Side-chain changes in a minibinder against a carrier domain-containing protein

The target was a carrier domain-containing protein from Gammaproteobacteria.

Target sequence: MFTSTIIEAIGLVLESSHLSELHAETHLERDLGFESGLYIELIMYLEEKVDGLILDPATLEFEHFETVGSLSRFIQLQLANRAA

Starting binder sequence: GEAEKEAKRKELKKDFDPKFEEFKKYLKEAEEEVYREYGPAAGEFVHQQSLLAEIIPQLIFPKFGEIPESLTKEAVKKLKDELVAEYEKKVSQ

Backbone model:
Amino acid sequence: MFTSTIIEAIGLVLESSHLSELHAETHLERDLGFESGLYIELIMYLEEKVDGLILDPATLEFEHFETVGSLSRFIQLQLANRAA
Amino acid sequence: GEAEKEAKRKELKKDFDPKFEEFKKYLKEAEEEVYREYGPAAGEFVHQQSLLAEIIPQLIFPKFGEIPESLTKEAVKKLKDELVAEYEKKVSQ
Repeated sequence: MFTSTIIEAIGLVLESSHLSELHAETHLERDLGFESGLYIELIMYLEEKVDGLILDPATLEFEHFETVGSLSRFIQLQLANRAA
Repeated sequence: GEAEKEAKRKELKKDFDPKFEEFKKYLKEAEEEVYREYGPAAGEFVHQQSLLAEIIPQLIFPKFGEIPESLTKEAVKKLKDELVAEYEKKVSQ
């Protein structure tokens, strides 16, 4: 359950306070105009905000970054795998 | 020590940055070629994979201090051919 954490991080990346329109189905590229540099900033904020999260480049697939919801599910899986 | 490590990282970044900018150019050209030659569905697939291909070097360099071998024009051409083949395999299933 990282939807609100991701939305907060997006707000930092975009330097925006208009976060009420963001939700699990929001597309990062299509809806918010993300390009590779902004994805990097988002990843850095998420690793800072989410204790124990280290995104391994070898495990990344584009589907993980498609929407806020897909990213939330990917983070949950990453943390569950490390805990095992 | 630390000053020497930081100076070396700054020198590597001077090498990384222009290579990464050329890499993005190569990816854009390859993506446009796929759109023209294979149509919009193949082009969109390659676009999505190109975004990932841009993200990964930017994670690797600051975390590990390594410039990936994937940034060359030759590597991008190979990547494009592999992605088109992957796309065509998926649509044939």

All structures and outcomes here came from computed predictions, not from measurements of binding.

The first mutant made three changes in the binder: Q to K at position 48, L to F at position 59 and K to L at position 63. Predicted affinity fell sharply. In the starting design, all three lay on the second helix, with Q48 against target F62, L59 among target I40, I43 and P57, and K63 forming a salt bridge to target E47 and a hydrogen bond to the backbone of target L55. Leucine could make neither polar bond, but the mutant had no reliable placement, and no single change could be blamed.

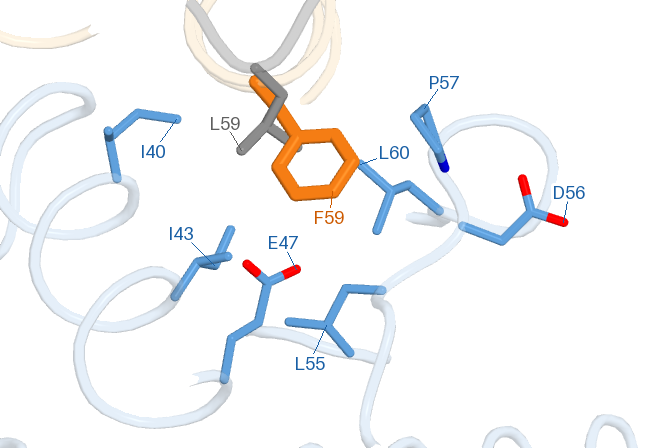
L to F at position 59, with the old side chain gray, the new one orange and target residues, including I40, I43 and P57, blue. Here and below, any dashes link polar atoms that lie close in one sampled model; the text counts only contacts that most of the models share.

The next mutant combined H to Y at position 47, Q to D at position 48 and I to F at position 55, and was a far poorer predicted binder than the start. Binder H47 had hydrogen-bonded to target E29, while I55 had rested on target S36 and Y39. The new contacts were uncertain. An added acid near E29, or a bulky ring in place of isoleucine, may have been hard to accommodate.

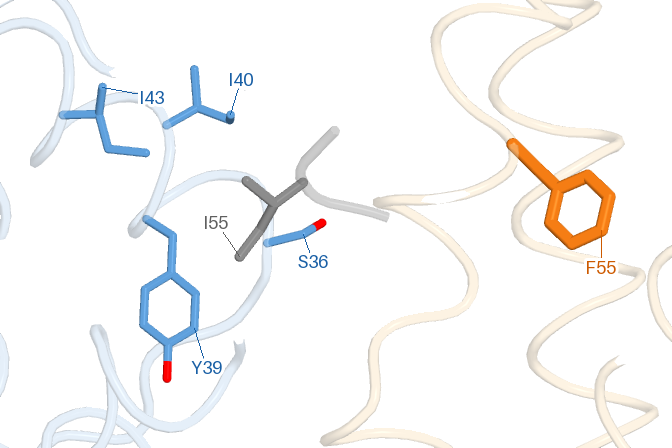
I to F at position 55, overlaid on the earlier pose beside target S36, Y39, I40 and I43.

Changing F to Y at position 64 left predicted affinity about the same. The phenylalanine had made no lasting contact, and the tyrosine only grazed target P57, so its hydroxyl apparently added little. The starting sequence remained the working design.

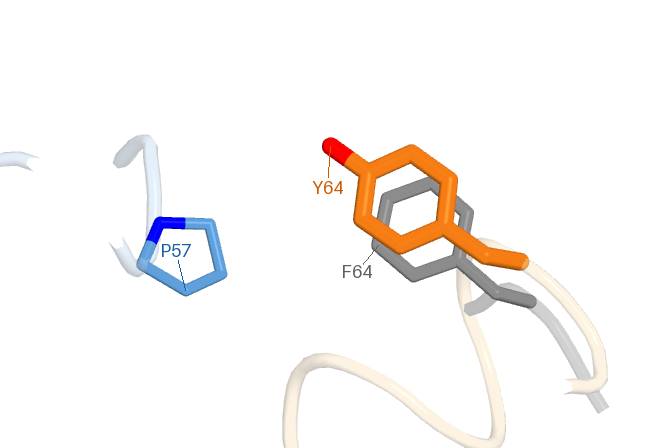
F to Y at position 64, near target P57.

With I to L at position 55 and L to V at position 59, the mutant was predicted to bind much more weakly. The original pair had covered target S36, Y39, I40, I43 and P57, whereas the new pair yielded no dependable complex. Both replacements were still hydrophobic, which suggested that branching and reach mattered on this patch too.

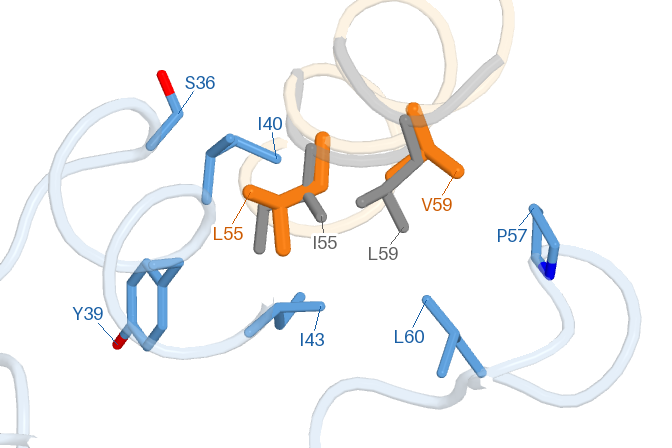
I to L at position 55 and L to V at position 59, overlaid on the earlier pose near target Y39, I40, I43 and P57.

A lone change, L to H at position 51, caused a large fall in predicted affinity. Binder L51 had lain against target E29 and F62, and with histidine there the binder could not be placed with confidence. A polar ring was probably a poor substitute for a nonpolar side chain beside the target's phenylalanine.

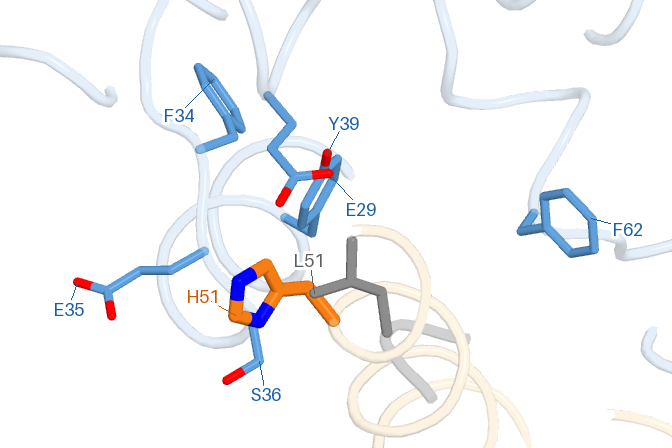
L to H at position 51, among target E29, S36, Y39 and F62.

Pairing Q to I at position 48 with K to L at position 63 gave a much poorer predicted binder. Its position on the target was unresolved, leaving it unknown whether isoleucine could take over the contact with target F62. Losing the charge that paired with target E47 was a plausible cause, shared with the first mutant but never tested alone.

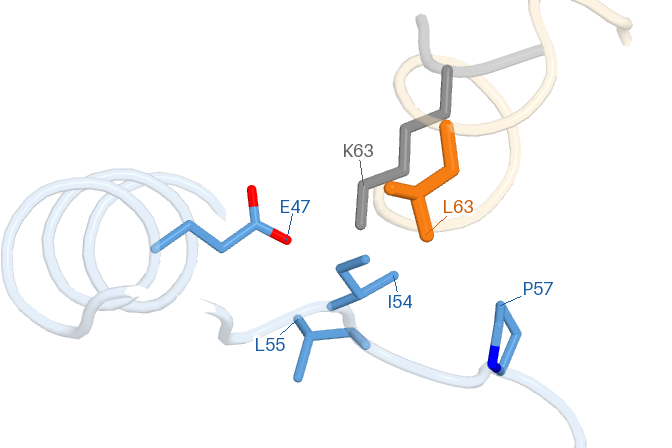
K to L at position 63, near target E47, I54, L55 and P57.

Predicted affinity rose sharply with P to I at position 62. The proline had made no consistent contact, and the isoleucine merely brushed target I40 and M44. Meanwhile binder K63 lost its hydrogen bond to the target backbone, and binder E44 came close to the like-charged target E29. These contacts hardly explained the gain. Proline lacks the amide hydrogen that helps hold a helix together, so its removal may have steadied the binding helix. This mutant became the working design.

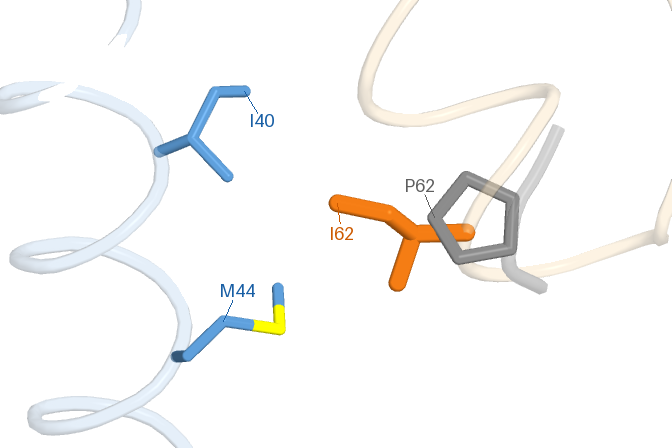
P to I at position 62, beside target I40 and M44.

On this new background, F to Y at position 64 made no appreciable difference to predicted affinity. The tyrosine settled against target P57, where phenylalanine had lacked a stable contact, but the extra packing brought no evident benefit and the change was not kept.

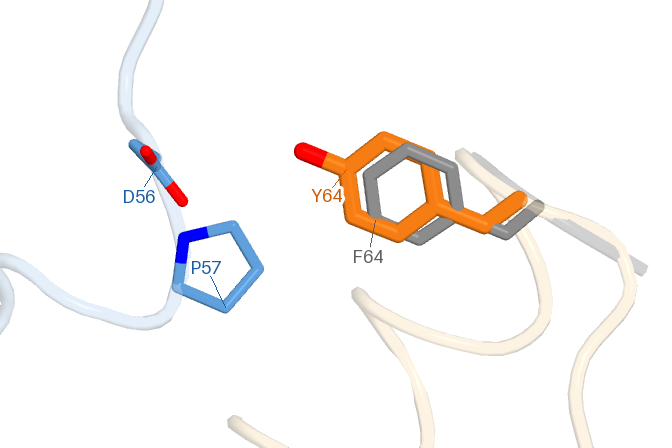
F to Y at position 64, with target D56 and P57.

The mutant carrying E to P at position 2 and G to L at position 65 was predicted to bind more tightly. Neither position held a contact with the target before or after, so any effect was presumably indirect. Proline is often tolerated at the start of a helix, where position 2 sat, and replacing glycine may have stiffened the loop after the binding helix. Both changes were carried forward, their separate contributions unknown.

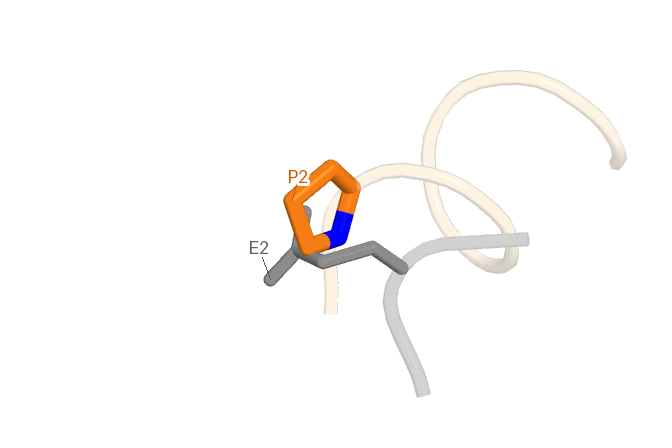
E to P at position 2, with no target residue near enough to be shown.

Next came I to Y at position 55, Q to N at position 58 and I to N at position 62, and predicted affinity fell far below that of the working design. Binder Q58 had hydrogen-bonded to target S36 and leaned on target I40. No trustworthy arrangement emerged for the mutant. The shorter asparagine may have failed to reach S36, tyrosine may have crowded target Y39, and asparagine at either site may have weakened the helix.

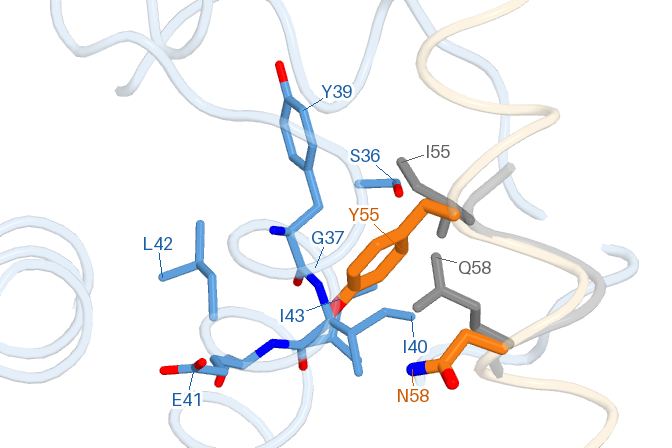
I to Y at position 55 and Q to N at position 58, overlaid on the earlier pose near target S36, Y39 and I40.

When F to Y at position 64 was made in the current working design, the mutant was predicted to bind about as tightly as before. A glancing contact with target P57 became a fuller one, yet the two rings again seemed interchangeable, and phenylalanine stayed.

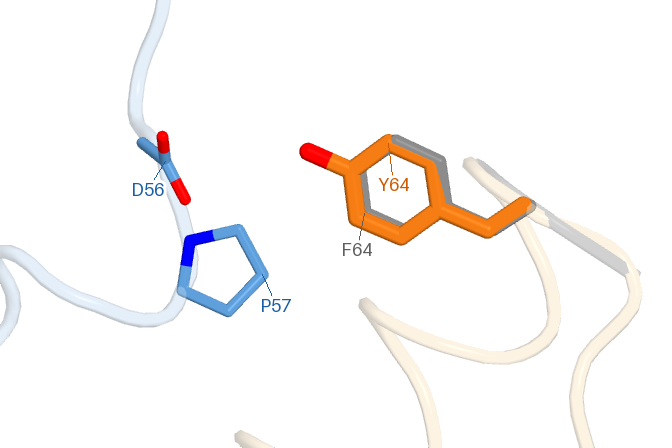
F to Y at position 64, next to target D56 and P57.

Combining Q to I at position 48 with L to Y at position 59 produced a far poorer predicted binder. Binder Q48 had met target F62, and L59 had fitted among target I40, I43 and P57, but their replacements could not be located reliably. Tyrosine may have been too large for the leucine's site, as phenylalanine may have been earlier, although position 48 had changed on both occasions.

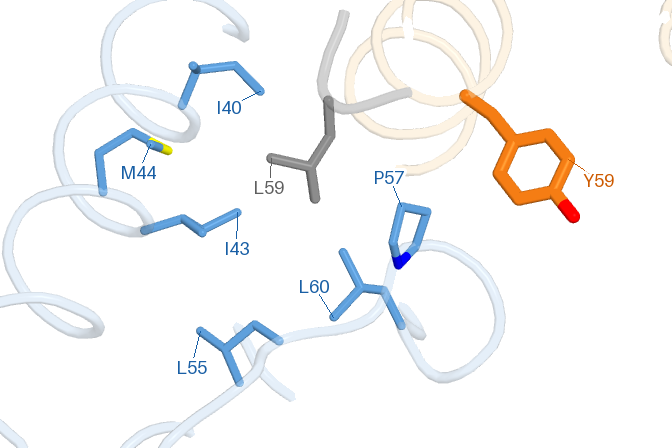
L to Y at position 59, overlaid on the earlier pose among target I40, I43, M44 and P57.

After Q to E at position 58 and K to Y at position 63, predicted affinity fell. Binder E58 stayed against target I40 but lost the glutamine's hydrogen bond to target S36. Binder Y63 kept the contact with target P57, added one with target M44, and made a hydrogen bond to target E47 in place of the salt bridge. The added packing seemingly did not repay those losses, and a more negative binder may have been less suited to this acidic target.

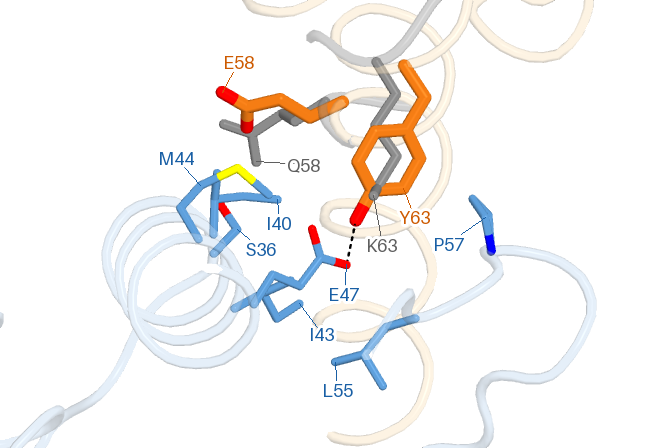
K to Y at position 63 and Q to E at position 58, with target S36, I40, M44, E47 and P57.

Together, G to S at position 1, I to V at position 56 and P to V at position 57 made a better predicted binder. Binder positions 1 and 57 had no persistent target contact in either version, and position 56 continued to skim target P57. The new contacts appeared elsewhere: binder L51 reached target S36 and Y39, and binder L52 reached target F62. Removing another proline from the binding helix may have let it seat more closely, though that change was not isolated. All three entered the working design.

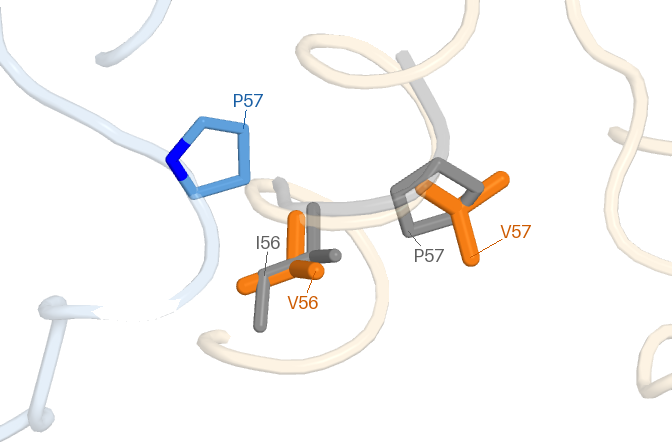
I to V at position 56 and P to V at position 57 of the binder, near the target's own P57.

A mutant with E to T at position 54 and I to L at position 55 was predicted to bind far more weakly. Binder E54 had hydrogen-bonded to target S36, which the shorter threonine scarcely reached. The new leucine left S36 and lay against target Y39, I40, I43, L60 and F65, while binder L51 lost target S36 and Y39. Binder Q58 and I62 also gained some packing, but wider contact apparently could not offset the disruption around S36.

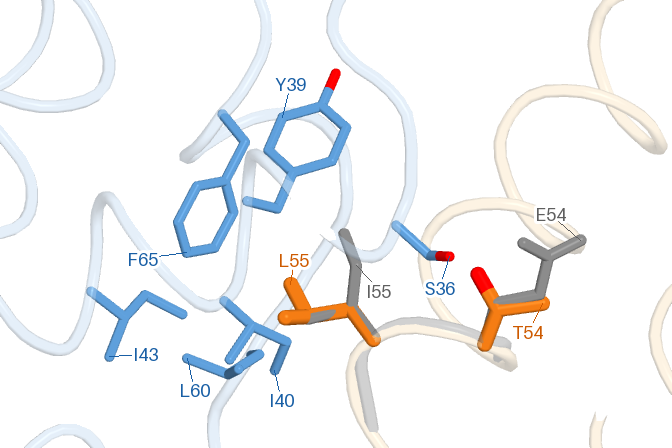
I to L at position 55 and E to T at position 54, with target S36, Y39, I40, I43, L60 and F65.

Predicted affinity fell steeply with E to W at position 44, Q to K at position 58 and F to V at position 64. The tryptophan gained only a faint contact with target E29. The lysine remained on target I40 without the hydrogen bond to target S36, and the valine gave up the contact that F64 by then made with target P57. Binder L52 also lost target F62. Any of these losses could have contributed.

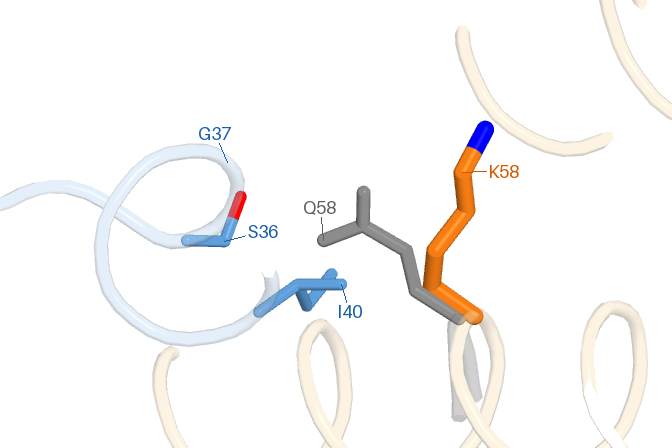
Q to K at position 58, near target S36, G37 and I40.

The pair I to L at position 55 and L to V at position 59, now made in the working design, again gave a much poorer predicted binder. This time the contacts could be followed. Binder L55 traded target S36 for the hydrophobic cluster around target I40, I43, L60 and F65, while V59 kept target P57 but lost I40 and I43. Binder L51 let go of target S36 and Y39, as it had when L55 was paired with T54, hinting that leucine at 55 altered how the helix sat.

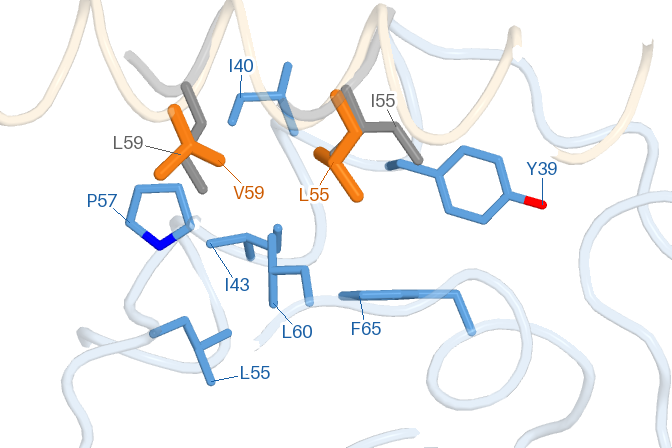
I to L at position 55 and L to V at position 59, among target Y39, I40, I43, P57, L60 and F65.

Changing L to K at position 52 and L to Q at position 59 brought a large fall in predicted affinity. Binder L52 had covered target L60, E61 and F62, whereas lysine only brushed target P57, A58 and L60. The glutamine retained target P57 but left target I40 and I43. The whole binder shifted, and Q48 and L51 lost contacts as well, although I55 picked up target P57 and F62. The polar replacements probably suited these largely nonpolar surfaces poorly.

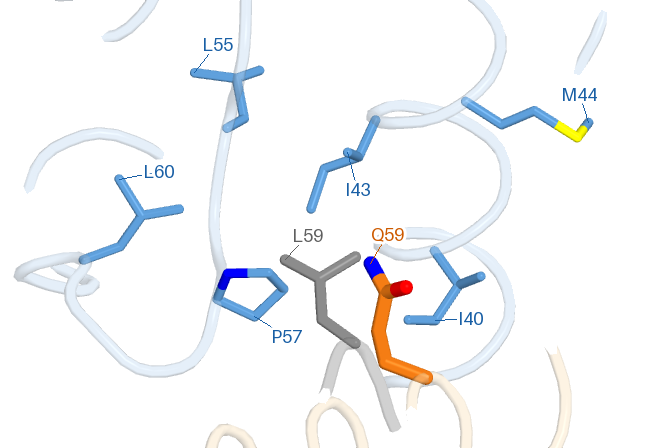
L to Q at position 59, with target I40, I43, M44 and P57.

With Q to V at position 48, Q to Y at position 58 and I to E at position 62, the mutant was predicted to bind more weakly. Valine preserved the contact with target F62, and glutamate lay against target M44. Tyrosine stayed on target I40 but, like glutamate and lysine at that position, made no hydrogen bond to target S36. Target I40 also passed from binder L59 to I55, and binder L52 lost target F62. The missing hydrogen bond was a likely contributor, though not separable from the rest.

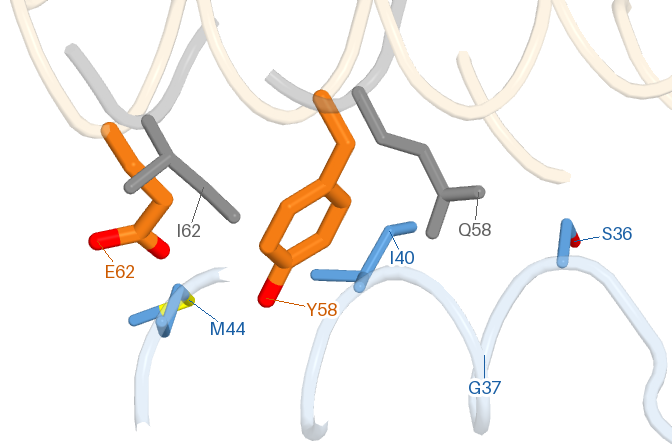
Q to Y at position 58 and I to E at position 62, near target S36, G37, I40 and M44.

The best design overall was therefore the working design carrying G to S at position 1, E to P at position 2, I to V at position 56, P to V at position 57, P to I at position 62 and G to L at position 65. It was predicted to bind far more tightly than the start, through a confidently modelled interface.

Final binder sequence: SPAEKEAKRKELKKDFDPKFEEFKKYLKEAEEEVYREYGPAAGEFVHQQSLLAEIVVQLIFIKFLEIPESLTKEAVKKLKDELVAEYEKKVSQ

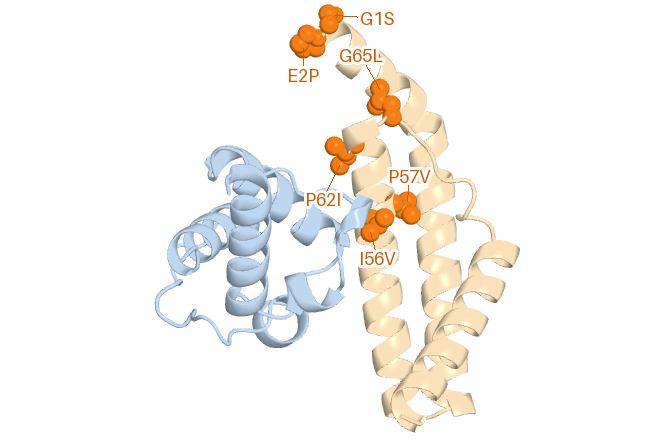
The whole final complex, with the target pale blue, the binder pale orange and side chains that differ from the start as orange spheres.

For this target, the predictions favored a helix presenting aliphatic side chains of particular shapes: L51 against target S36, Y39 and F62, L52 against target L60, E61 and F62, I55 against target S36 and Y39, and L59 against target I40, I43 and P57. Binder Q48 added packing on target F62, and I60 and F64 on target P57, with tyrosine serving about equally well at 64. Around this core they favored polar partners: H47 hydrogen-bonded to target E29, E54 and Q58 hydrogen-bonded to target S36, and a positive K63 paired with target E47.

The predictions disfavored mutants that put polar residues at binder positions 51, 52 or 59, altered the size or branching at 55 or 59, or gave up the bonds to target S36 or the salt bridge to target E47, although most of that evidence came from combined changes. Every gain in predicted affinity left the main contact residues in place, and the clearest came from replacing a proline within the helix that carried them.